Q: A proline on one strand of the target, a DUF2190 family protein from Alphaproteobacteria, lies against two phenylalanines of an antibody Fv.

The target is: MKTYVQPGERITVTAAAAASAGDGVLIGNLFGVAFGDAEIGDSLTLATTGVYTMPKVSTDAFTVGAVAFWDDSNGVVTTDDDTGSNARIGLAVTAAGNPSASVNVRLDG

The starting heavy and light chains are: VH: QVQLVQSGAEVKKPGSSVKVSCKASGGSIRRRAISWVRQAPGQGLEWMGGIFPVIDFTNYAQKFQGRVTITADESTSTAYMELSSLRSEDTAVYYCARAKGFKAGLGFWGQGTLVTVSS VL: DIVMTQSPDSLAVSLGERATINCKSSQSLLNIDTEINYLAWYQQKPGQPPKLLIYWASTRASGVPDRFSGSGSGTDFTLTISSLQAEDVAVYYCQQEYSDLWTFGQGTKVEIK

Folding the sequences together gives this model.
Amino acid sequence: MKTYVQPGERITVTAAAAASAGDGVLIGNLFGVAFGDAEIGDSLTLATTGVYTMPKVSTDAFTVGAVAFWDDSNGVVTTDDDTGSNARIGLAVTAAGNPSASVNVRLDG
Amino acid sequence: QVQLVQSGAEVKKPGSSVKVSCKASGGSIRRRAISWVRQAPGQGLEWMGGIFPVIDFTNYAQKFQGRVTITADESTSTAYMELSSLRSEDTAVYYCARAKGFKAGLGFWGQGTLVTVSS
Amino acid sequence: DIVMTQSPDSLAVSLGERATINCKSSQSLLNIDTEINYLAWYQQKPGQPPKLLIYWASTRASGVPDRFSGSGSGTDFTLTISSLQAEDVAVYYCQQEYSDLWTFGQGTKVEIK
């Protein structure tokens, strides 16, 4: 197929901000988890699929299958869509209570 | 290029408390966990607790629960550790350390603050 | 609490030879959903703060020489220095980030024989 480029599970972009391995990175509607460290202007590979342990709003409680939203201003996962301002990034695959620091999220891709 | 600069050495009497500061420069403390780790003379590293400012999450090692308070001031990029009811065995170097990323190790360390507890 | 036990407590190795440090955890550090082992290694030279060497059991931190490598999974982990150099004389610590209550191993002192 002439339009096929790659599977899309990992996408390399130019880092718009410093990133460390494991960071959530949102570029427009593209969300991924940084595969390594990058400084502004470096190549940055994002994982767009798979399950990742991510920081969450500590008081938000997730059940398995709950929608995970990304609060980009704070760099955390939340249950709150913030009236559409927080992008959906995937689903929780473990329960994460109130309070707790993290949730495992399967990325939508 | 994050740098962590801690407050200076302190000499304290038993029963008092100490508050050590840890100021980040070259980066914010908001989106990374800050841990406090101490090391008594000739001993290993001991995690005391940490704070993750953006999610308002604080956790303490059981040994220090009730004696330690860890706080952060995001506006000054400064974390604090206060240890109360000091005893001579609390004599140690106290480090602050900032996570490199979420559960990706403590990548940045302060210079350490010697706290000496003696009569 | 997850107990981290290192062996040996001290180790003397000739320059250019391999140093091997073991770390055992009382519980698995493998997150089965992410397939990541939340285990880090630190180097501490006398009079200095610790320095991060390895995170996620086997990933070298930026600026760490290739002679340092981490391996293992679950409860058994190894730090290897493939060709010991003079500047590698230090105490080495493993540390778990699997739980919200972090713990260090007791340390392993590496010396030149």

How should I read what follows?

A: Every structure and binding effect here is inferred by computation, not observed. Numbering is sequential along each chain. That proline is target P55, and its partners are heavy F52 and F102. Each round is compared with the parent, the best design so far.

Q: Light Y55, in the framework, rests on target A21. Is light Y55->M likely to harm binding?

A: No, it is likely neutral, and the parent stays. Methionine only grazes target A21, while heavy K103 gains contact with target T53. The ring seems dispensable.

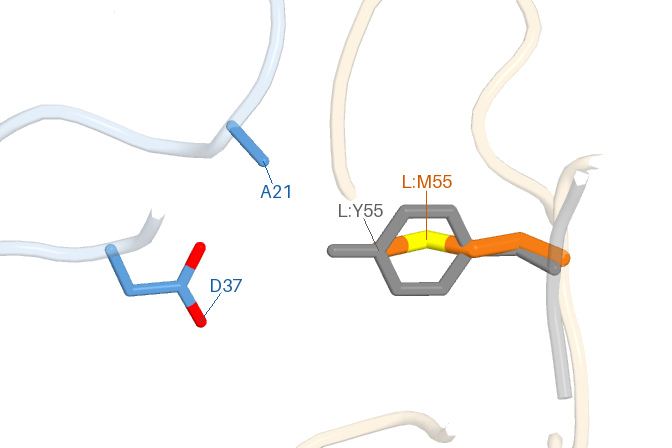
Light Y55->M beside target A21 and D37, with the old side chain gray, the new one orange and target residues blue. Dashes in these pictures mark polar contacts in a single prediction; the description keeps to bonds found in a majority of the models.

Q: Heavy R30 hydrogen-bonds to target N74, and heavy F57 lies against target S58, S100 and A101. Do heavy R30->S and F57->T together weaken or strengthen the grip?

A: They are predicted to weaken it greatly, so both are dropped. No reliable pose emerges. Shortening two contacting side chains may remove too much support, but the blame cannot be divided.

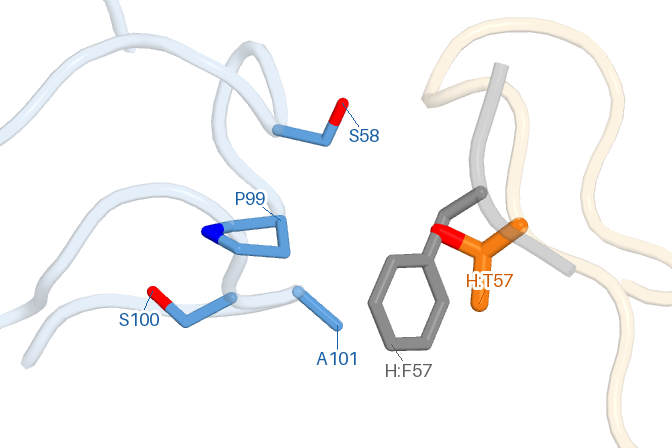
Heavy F57->T with target S58, P99, S100 and A101.

Q: Heavy G101, in CDR-H3, brushes target S20 and A21. Can heavy G101->P out-bind the parent?

A: No, it is predicted to fall far short and is discarded. The pose is again uncertain. Proline restricts the backbone and may distort the loop between heavy K100, which pairs with target D37, and heavy F102.

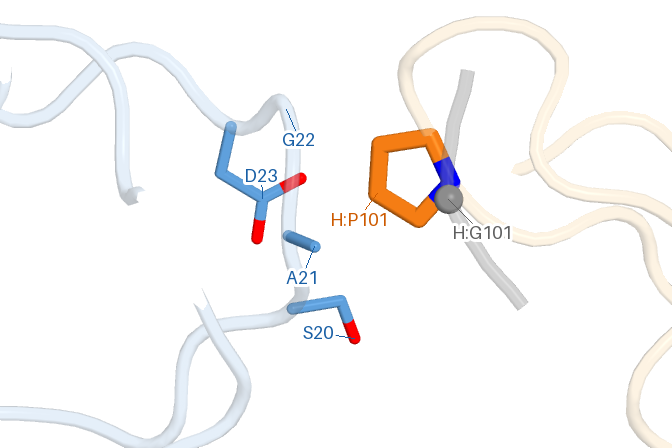
Heavy G101->P, laid onto the parent's pose, with target S20, A21, G22 and D23.

Q: Light D100, in CDR-L3, just reaches target A101. Is light D100->N likely to be harmful?

A: Yes, likely harmful, so aspartate stays. Asparagine makes no lasting contact. The two are similar in size, which suggests that the carboxylate matters, though so faint a contact explains little.

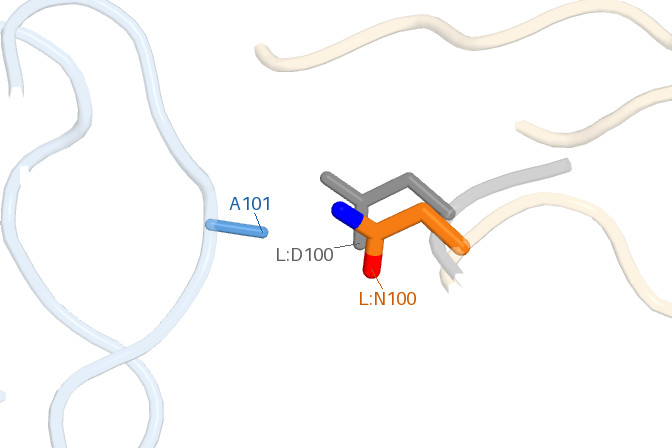
Light D100->N near target A101.

Q: Light D33, in CDR-L1, hydrogen-bonds to target N104. Does light D33->Y loosen or tighten the hold?

A: It tightens the predicted hold, and this variant becomes the parent. Tyrosine gives up the bond and settles against target V93 and T94. Covering their methyl groups with a ring probably outweighs one exposed polar contact.

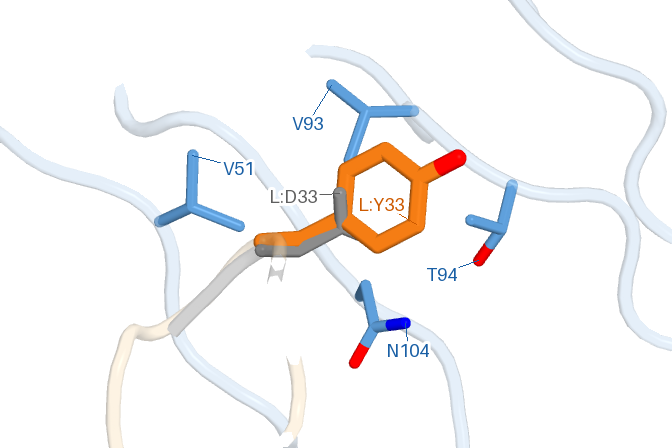
Light D33->Y with target V51, V93, T94 and N104.

Q: Heavy D56, in CDR-H2, skims target S58. Can heavy D56->G beat the parent?

A: No, they tie in the prediction, and the parent is kept. Glycine's backbone hydrogen-bonds to target S58, and heavy I55 adds a backbone-to-backbone bond there. The acidic side chain appears to contribute little.

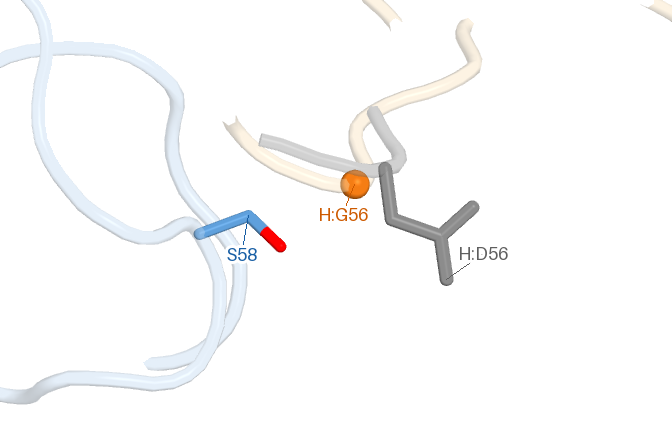
Heavy D56->G next to target S58.

Q: Heavy I55 nestles against target K56, V76 and A101, and its backbone bonds to target S58. Is heavy I55->A likely to hurt binding?

A: Yes, it likely does, and isoleucine is retained. Alanine still bonds to target S58, heavy D56 joins it, and heavy R31 gains a bond to the backbone of target D72. The side-chain packing disappears, however, and those bonds apparently cannot make up for it.

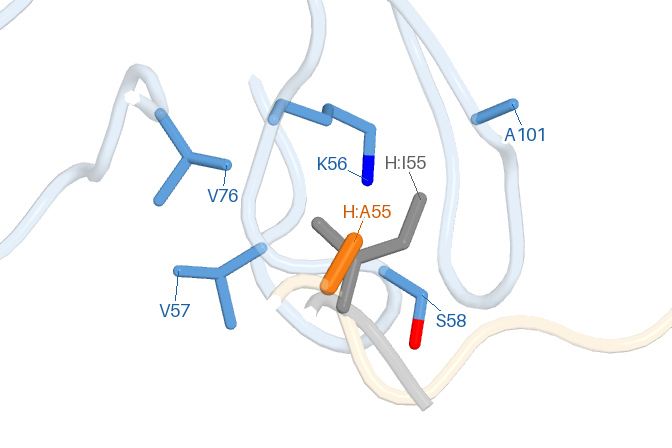
Heavy I55->A among target K56, V57, S58, V76 and A101.

Q: Its neighbour, heavy V54, presses on target N74. Does heavy V54->A weaken or strengthen the grip?

A: It is predicted to strengthen it, giving a new parent. Alanine only grazes target N74 and V76, but heavy I55 now reaches target P55 and bonds backbone to backbone with target S58. Heavy R31 also gains a bond to the backbone of target D72. The smaller residue may let the loop seat more closely.

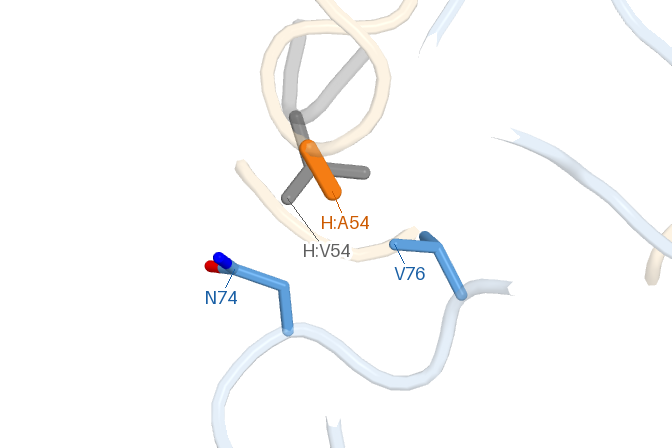
Heavy V54->A with target N74 and V76.

Q: Light Y38 hydrogen-bonds to target T53, while light S99 has no regular contact. Can light Y38->F with light S99->D out-bind the parent?

A: Yes, by prediction it can, and both replacements carry forward. Phenylalanine packs against target T53, while the aspartate finds no stable partner. Heavy F102 gains target A101, and heavy K103 loses target T53. Nonpolar contact may suit the threonine's methyl group, but neither replacement can be credited alone.

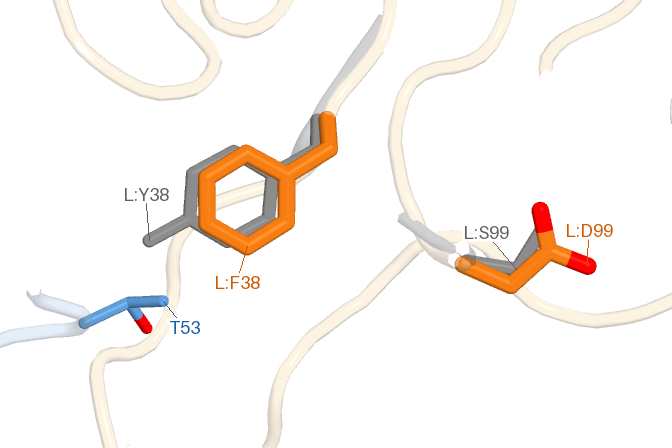
Light Y38->F and S99->D with target T53.

Q: Heavy R30 still bonds to target N74. Is heavy R30->M likely to be harmful?

A: Yes, likely harmful, and the parent stands. Methionine has no persistent contact. It offers length without hydrogen-bond donors, so this position probably needs both reach and polarity, consistent with the earlier pair containing serine.

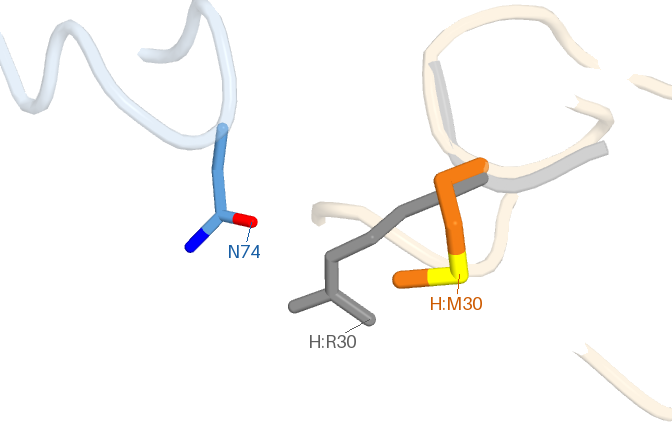
Heavy R30->M near target N74.

Q: In this parent, the backbone of heavy D56 bonds to target S58. Does heavy D56->E loosen or tighten the hold?

A: Neither; the predicted hold is essentially unchanged, and aspartate remains. Glutamate makes the same bond. As with glycine, the main chain seems to do the work.

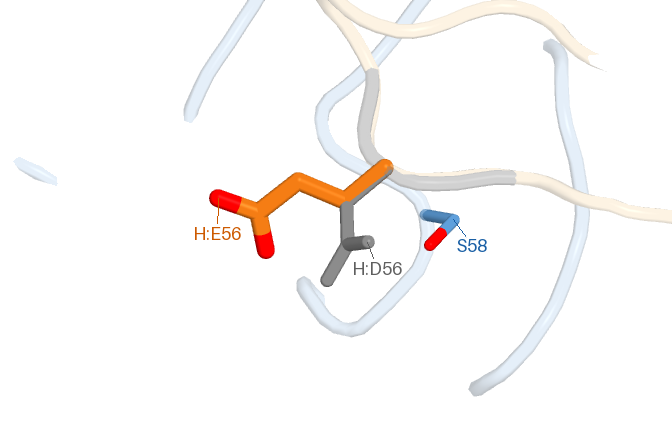
Heavy D56->E beside target S58.

Q: Heavy I55 now contacts target P55, K56, V76 and A101, besides bonding to target S58. Can heavy I55->V outdo the parent?

A: No, its predicted binding falls far short, so it is set aside. Valine keeps the other contacts, but both it and heavy F102 lose target A101. Isoleucine's extra carbon may complete a snug fit. Size alone is not the explanation, since alanine costs less, albeit in a different parent.

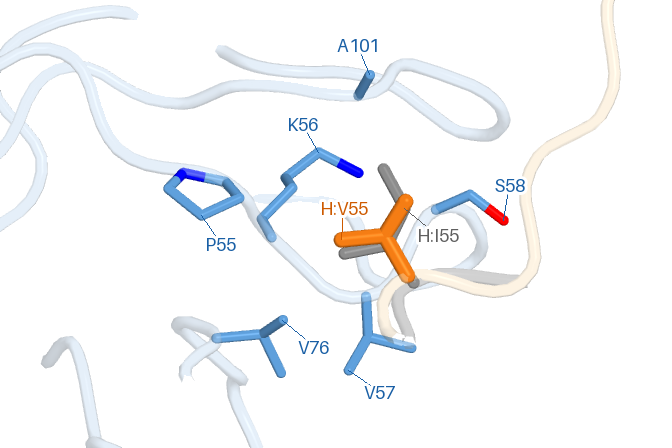
Heavy I55->V among target P55, K56, V57, S58, V76 and A101.

Q: Heavy R32 forms a salt bridge with target D23, and light D100 now bonds to the backbone of target A101. Are heavy R32->L and light D100->A together likely to harm binding?

A: Yes, likely very harmful, and neither is kept. Neither new residue holds a contact. Heavy K100 gains packing with target D37, but heavy I55, F57 and F102 lose target P55, P99 and A101 respectively. Removing two polar anchors may unsettle the whole interface, though their shares are unknown.

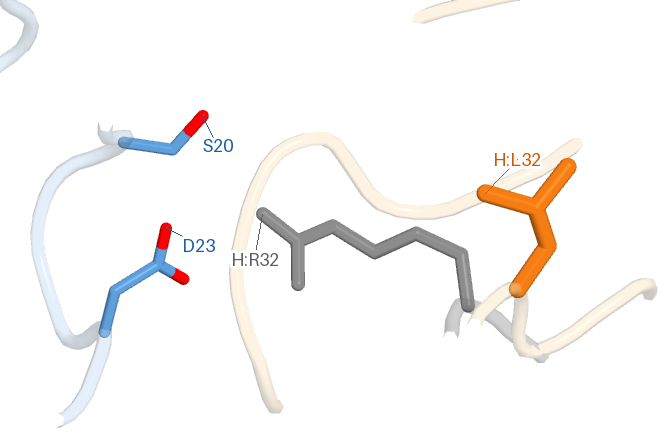
Heavy R32->L with target S20 and D23.

Q: Heavy R31 bonds to the backbone of target D72 and S73 and leans on target N74. Heavy I55 sits as before. Do heavy R31->Y and I55->T weaken or strengthen the grip?

A: The predicted grip is much weaker, so the parent continues. Tyrosine keeps target S73 and N74 but loses D72. Threonine retains only target V76, and both it and heavy D56 lose their bonds to target S58. Heavy F52 and A54 pick up target V76 and N74 respectively. A short polar residue probably suits isoleucine's niche poorly, but the tyrosine may also contribute.

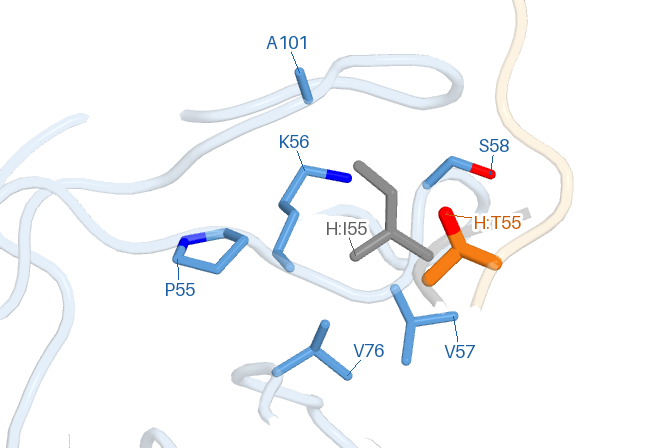
Heavy I55->T among target P55, K56, V57, S58, V76 and A101.

Q: Heavy F57 covers target S58, P99, S100 and A101. Can heavy F57->I out-bind the parent?

A: No, it is expected to fall short and is not adopted. Isoleucine keeps the rest but misses target P99. A broad ring probably spans this loop better, which also fits the earlier pair containing threonine.

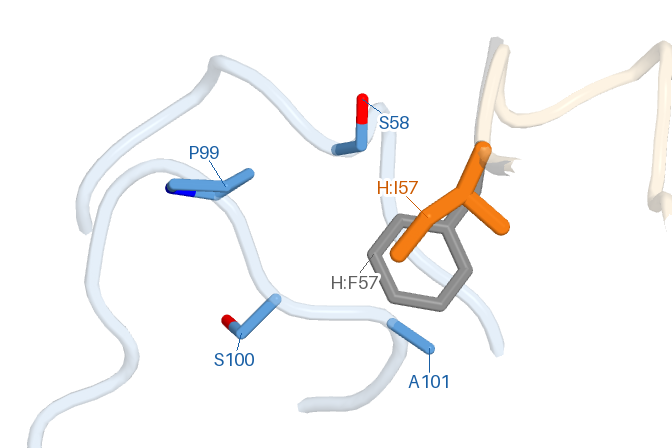
Heavy F57->I with target S58, P99, S100 and A101.

Q: Which design comes out best overall?

A: The one carrying heavy V54->A and light D33->Y, Y38->F and S99->D. It is predicted to bind far better than the start, with a confidently modelled interface.

Its sequences are: VH: QVQLVQSGAEVKKPGSSVKVSCKASGGSIRRRAISWVRQAPGQGLEWMGGIFPAIDFTNYAQKFQGRVTITADESTSTAYMELSSLRSEDTAVYYCARAKGFKAGLGFWGQGTLVTVSS VL: DIVMTQSPDSLAVSLGERATINCKSSQSLLNIYTEINFLAWYQQKPGQPPKLLIYWASTRASGVPDRFSGSGSGTDFTLTISSLQAEDVAVYYCQQEYDDLWTFGQGTKVEIK

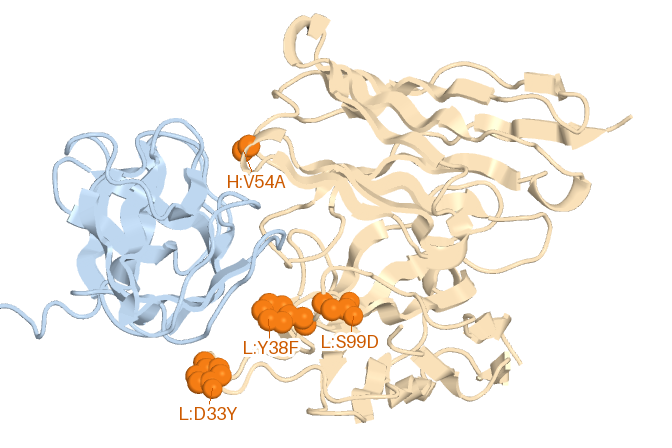
The whole final complex, with the target pale blue, the binder pale orange and side chains that differ from the start as orange spheres.

Q: What does this target want from a binder?

A: The predictions favor a closely fitted nonpolar centre: isoleucine at heavy 55 against target P55, K56, V76 and A101, a small residue at heavy 54, and an aromatic ring at heavy 57 over target P99. Heavy F52 and F102 also cover target P55, though no round replaces them. On the light chain they favor tyrosine at 33 against target V93 and T94, and F38 on target T53 together with D99.

Around that centre, they favor keeping the polar anchors: heavy R30 to target N74 and light D100 to target A101. Heavy R31 and R32, which reach target D72, S73 and D23, are changed only in pairs, so their case is less certain. Heavy K100 pairs with target D37 but is untested. Heavy 56 and light 55 tolerate the replacements tried.

The changes to avoid, by these predictions, are shrinking heavy I55, removing the ring of heavy F57, putting proline at heavy G101, and trading the charged anchors for neutral side chains.